Designing a nanobody against a Lachnospiraceae sigma factor

How does a binder grip a surface where oily side chains lie among acidic ones? That is the problem posed by this largely helical site on an RNA polymerase sigma factor from Lachnospiraceae. All structures and outcomes here are predictions, with no experimental measurements behind them.

The target, possibly a single domain: MAEEEKLLMRLKNRKRNAIDEAIEVYTPYLSTVLYNMLGNRLPKEDIEEILSDVFVTLWKNADTIDLEKGTLRAYLAAVARNFALKN

The starting nanobody: QVQLVESGGGLVQSGDSLRLSCTASGRTLLIKIMGWYRQAPGKRRELVADITSDGSTNYADSVKGRFTISRDNTKDTVYLQMNSLKPEDTAVYYCNAEMRINGRQYWGKGTQVTVSS

Predicted starting complex, target first:
């Protein structure tokens, strides 16, 4: 909760190492989400490209994210699911 | 997917300087490390220098003190300033990018640097 707020504020301030931290923190969870949806249908390489798209989306849209409405974890999972459904 | 384009190679004399540039395009936000490798004929490709997104640098012992790597994140470009060039520095110089998520590496096509006596 407080850690997500600090991380999001650093993303909003365009601190490059914030995206590195977000990748470290959320990749295990988001990989599980994507693998559960796509695991035997797409090669690992394609799933990793989708994961990359999630973090690019986070970087581009950080200003619009409102933690009053939900967690950063939930936001990223929703983005990941949306990309997965289009595959 | 990242594409890398090198420039700045050429023919120079021993003791001269050259500056190589490499511009990245594509998913450049997710590049963890950019750097320069070189390959002389009959030799293995070897690391020359690399730089992380936060500016930490690493150099091969053979170029330390002579070469400087730098990065302009606003242009997604890295530079290799090569001073006090020696004939032993003659090689094709390749730009490399390593991705944060999967460690995948992307390579440029290379630029020839030739240092004559």

Numbering is sequential along each chain, not by an antibody scheme. Each mutant is compared with the reference, the best design so far.

1. Binder L29 in CDR1 touches target R16, I19, V56 and W59, while I101 in CDR3 meets target I23, L51, S52 and F55. Is the L29M, I101F mutant better, worse or the same? Far better, by prediction, and it becomes the reference. M29 keeps R16 and W59, and F101 adds target T27. The ring probably fills the hydrophobic patch more fully, though neither mutation can be credited alone.

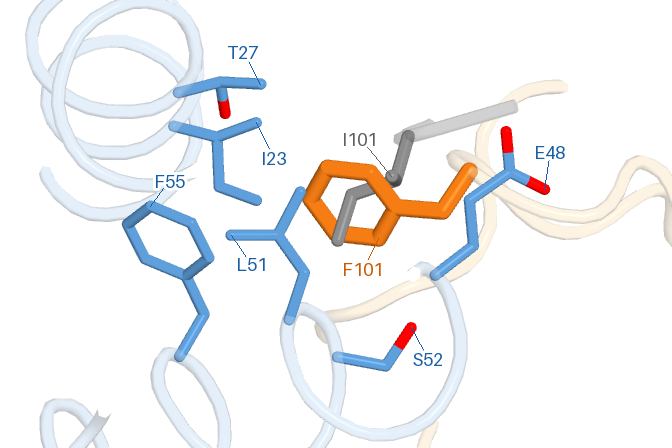
I101F near target I23, L51 and F55, with the old side chain gray, the new orange and target residues blue. The close-ups each come from a single predicted structure, whose polar contacts are dashed; the text counts only contacts that most of the models share.

2. Suppose F101N replaces that ring, which lies against target I23, T27, L51, S52 and F55. What happens to binding? It is predicted to weaken sharply. No reliable pose emerges, and a small polar amide probably suits this oily patch poorly.

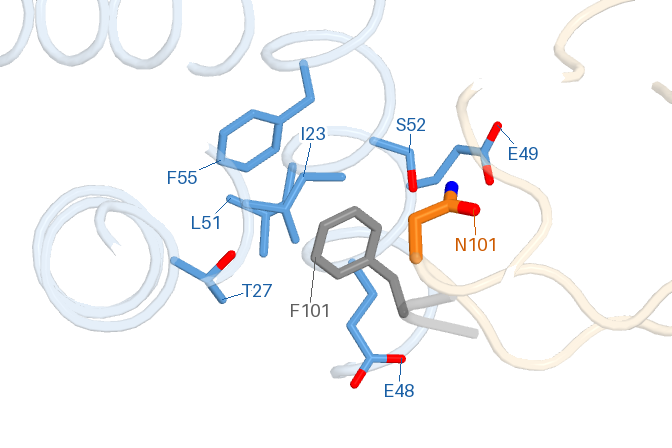
F101N overlaid on the earlier pose, near target I23, L51 and F55.

3. Binder S53 in CDR2 grazes target D20, and F101 covers the hydrophobic patch. What would you anticipate from S53T with F101T? A steep computed decline. The binder cannot be placed with confidence, and this pair alone cannot tell us which mutation is responsible.

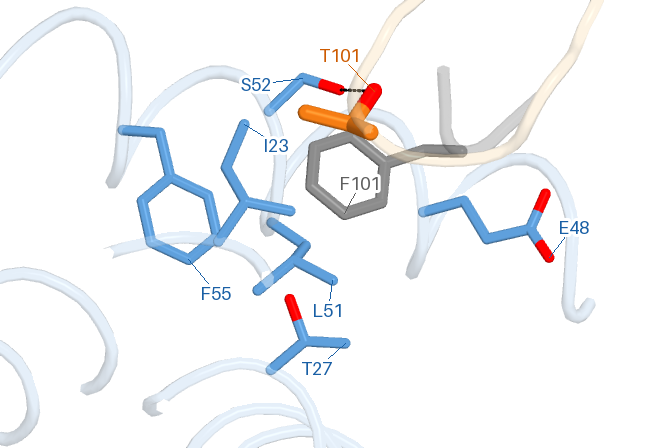
F101T beside target I23, L51 and F55.

4. Is F101T alone, at that same patch, better, worse or the same? Far worse in the model, again without a dependable pose. This mutation suffices for the loss, probably because threonine offers too little nonpolar surface.

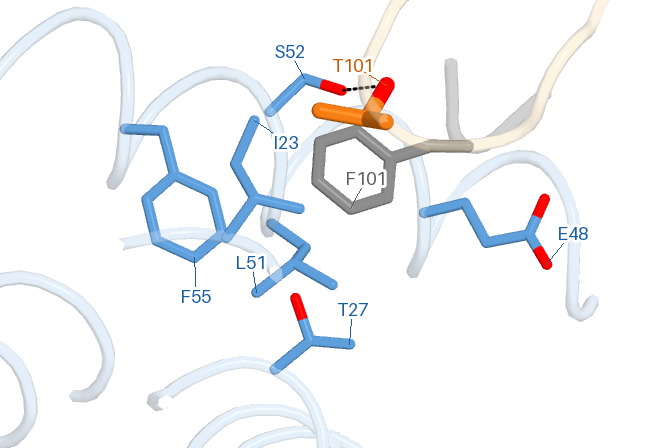
F101T among target I23, T27, L51 and F55.

5. Binder R100 in CDR3 forms a salt bridge with target D20 and leans on I23. Suppose we introduce R100P: what follows? Predicted binding weakens. Proline only brushes I23, and binder F101 loses target T27. Reduced reach or a constrained backbone may be the cause.

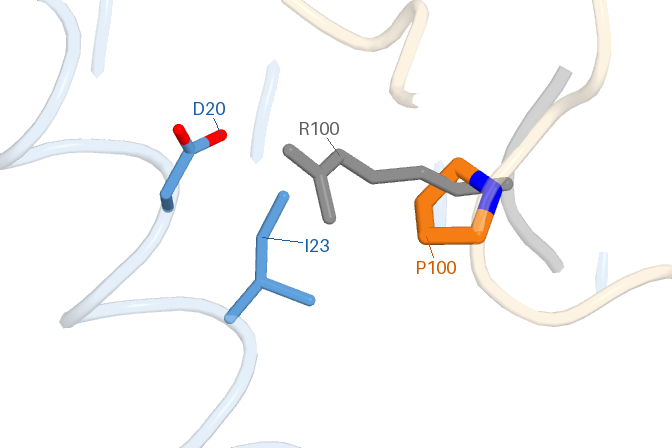
R100P beside target D20 and I23.

6. Binder S53 scarcely reaches target D20, so what would you expect of S53H? Essentially no predicted change, and the reference stays. Histidine rests against D20 while binder F101 loses target T27, perhaps an even trade.

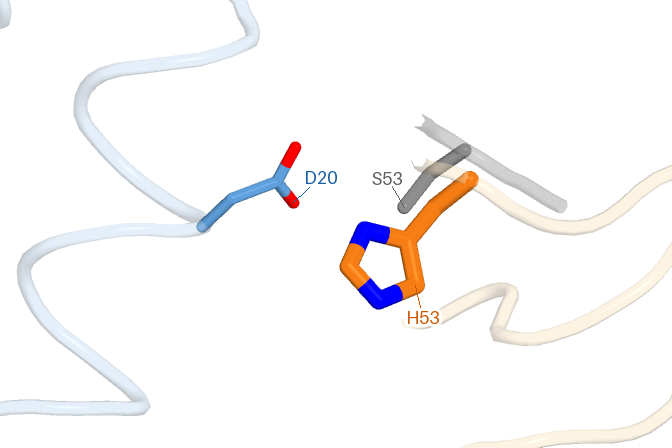
S53H beside target D20.

7. Binder F101 nestles among target I23, L51 and F55. Is F101Y better, worse or the same? Far worse, the model says, and it finds no convincing pose. Tyrosine adds only a hydroxyl, which suggests the patch lacks either room or a hydrogen-bond partner for it.

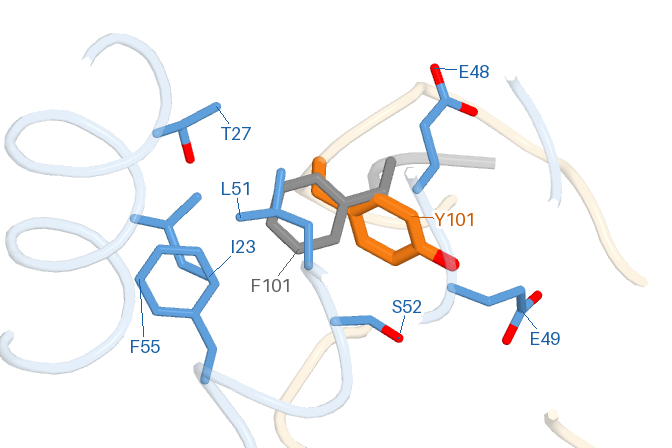
F101Y near target I23, L51 and F55.

8. Suppose R100D reverses the charge facing target D20 and I23. What becomes of binding? It is predicted to fall greatly. Aspartate still touches I23 but sets a negative charge near D20, and binder F101 loses target T27 and F55. Repulsion plausibly unsettles the loop.

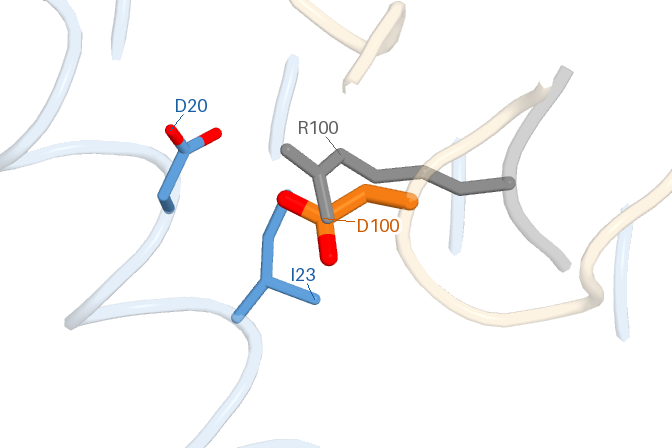
R100D beside target D20 and I23.

9. Binder R27 in CDR1 forms a salt bridge with target D53 and lies against V56. What would you anticipate from R27Y? A predicted decline. Tyrosine keeps V56 but gives up the bridge, so the positive charge seems to matter.

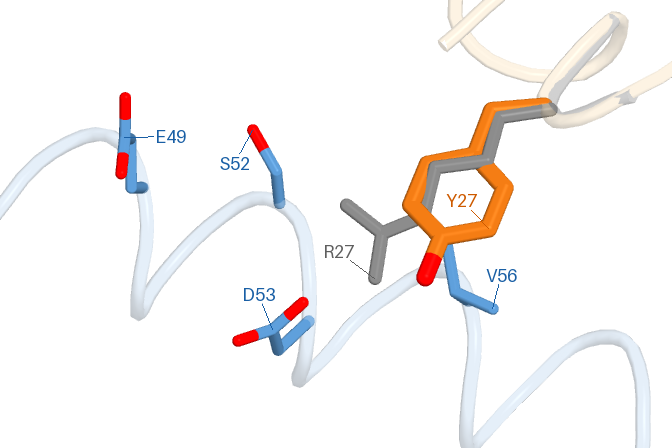
R27Y near target E49, D53 and V56.

10. Binder I33 in CDR1 has no lasting contact with the target. Is I33P better, worse or the same? Far worse, as computed. Proline makes no steady contact either, but binder T28 and N73 both lose target R16. Proline may distort the backbone that supports CDR1.

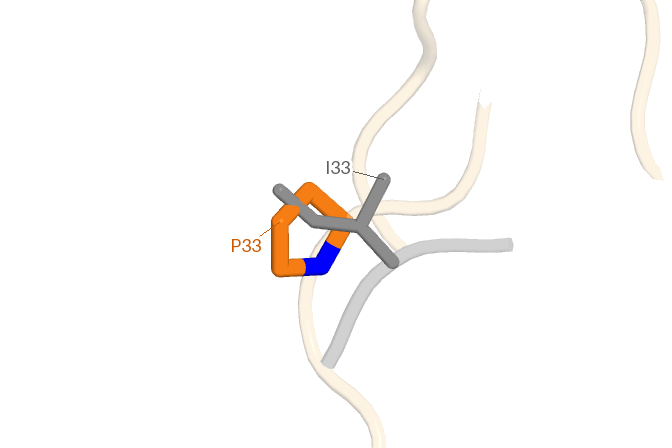
I33P, with no target residue close enough to draw.

11. Binder M29 rests on target R16 and W59. Suppose we make M29R: how does binding respond? The prediction is a large loss, with no trustworthy pose. A positive charge beside target R16 is probably unwelcome.

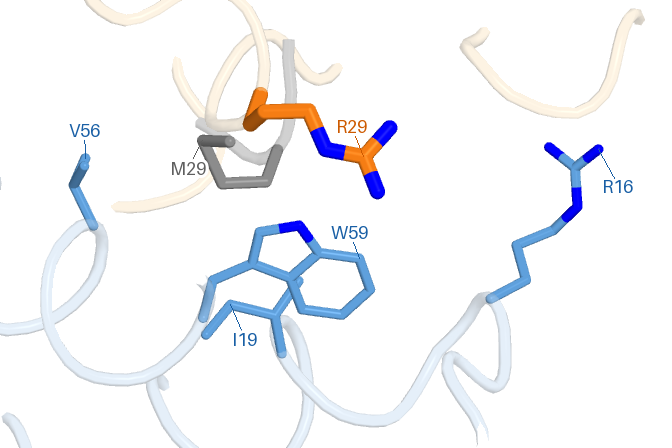
M29R near target R16, I19, V56 and W59.

12. Return to binder R27, paired with target D53 and touching V56. What would you expect of R27I? Weaker modelled binding. Isoleucine just skims V56, and a new salt bridge from binder R104 to target E49 apparently fails to repay the one lost to D53.

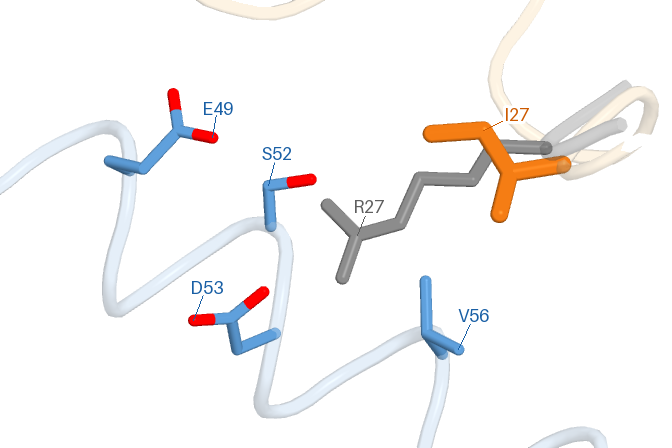
R27I near target E49, D53 and V56.

13. Binder T28 in CDR1 makes a backbone hydrogen bond to target R16. Is T28W better, worse or the same? Better, by prediction, and this mutant becomes the reference. W28 settles against target W59. Contact between the large rings seems to outweigh the links to R16 lost by binder T28, N73 and D76.

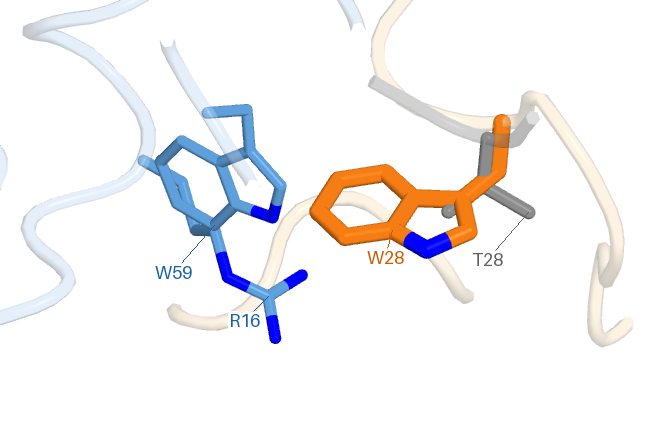
T28W with target R16 and W59.

14. In this reference, binder R27 bridges to target E49 and D53 and touches V56. Suppose R27L goes in: what happens? Computed binding drops steeply. Leucine hardly reaches V56 and cannot pair with either acid, again pointing to a need for charge.

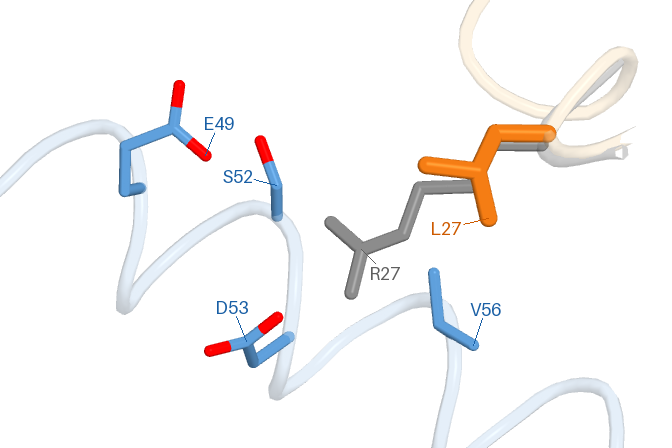
R27L near target E49, D53 and V56.

15. Binder L30 in CDR1 sits on target S52 and V56, while N102 in CDR3 grazes target E48. What would you anticipate from L30R with N102R? A severe predicted decline, with no credible pose. Burying a charge at position 30 may be costly, but the two effects cannot be separated.

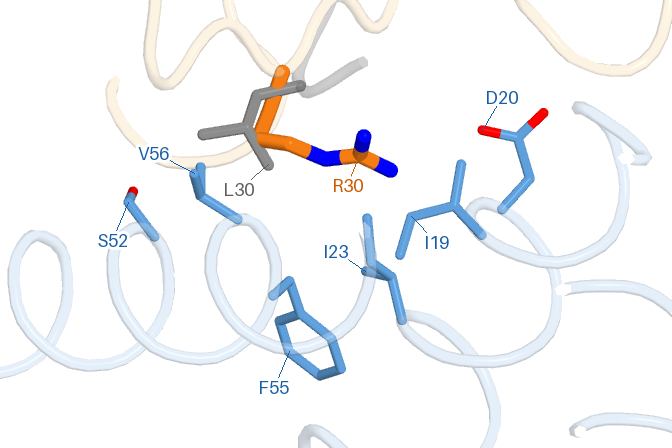
L30R overlaid on the earlier pose, near target S52, F55 and V56.

16. Binder R100 still pairs with target D20 and touches I23. Is R100F better, worse or the same? Better in the model, making it the reference. The ring lies against both residues, binder S53 closes on D20, and binder N102 gains a hydrogen bond to the backbone of target E45. Broad packing can apparently more than replace this salt bridge.

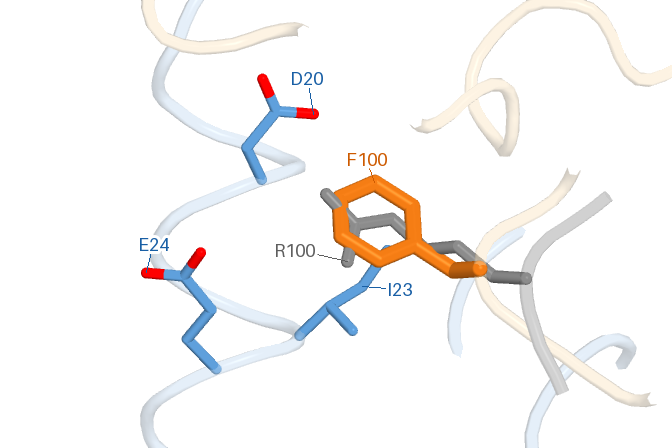
R100F beside target D20, I23 and E24.

17. Binder N102 now hydrogen-bonds to target E49, to the E45 backbone and, through its own backbone, to E48. What would you expect of N102E? A decline in predicted binding. Only the bond to E48 survives, and binder R104 loses its bridge to E49. The acidic cluster probably repels another carboxylate.

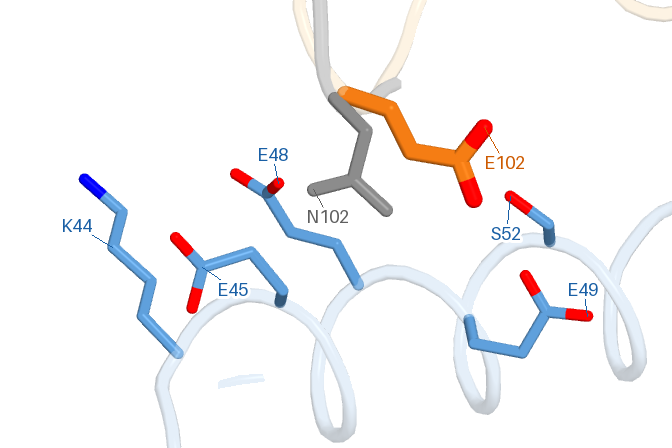
N102E near target E45, E48 and E49.

The best design carries T28W, L29M, R100F and I101F, and is predicted to bind far better than the start: QVQLVESGGGLVQSGDSLRLSCTASGRWMLIKIMGWYRQAPGKRRELVADITSDGSTNYADSVKGRFTISRDNTKDTVYLQMNSLKPEDTAVYYCNAEMFFNGRQYWGKGTQVTVSS

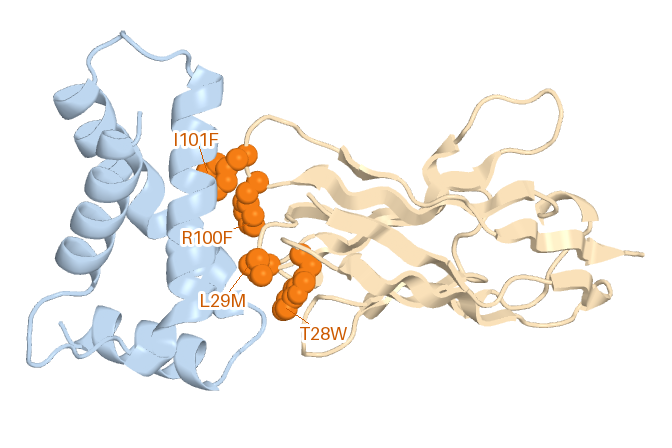
The final complex, with the target pale blue, the binder pale orange and side chains that differ from the start as orange spheres.

So what does this target want? The predictions favor phenylalanine at binder position 101, against target I23, L51 and F55, and further aromatic rings at 100, over target D20 and I23, and at 28, on target W59. Nonpolar M29 and L30 of the binder extend the packing across target W59 and V56, though neither one's advantage over similar side chains is established.

Around this core, they favor polar partners for the acids: binder R27 for target D53, and neutral N102 for target E45, E48 and E49. Binder R104 also pairs with E49, but is untested by mutation. They count against small or polar side chains at 101, even tyrosine, and against acids at 100 or 102, arginine at 29, loss of the charge at 27, and proline at 33 or 100.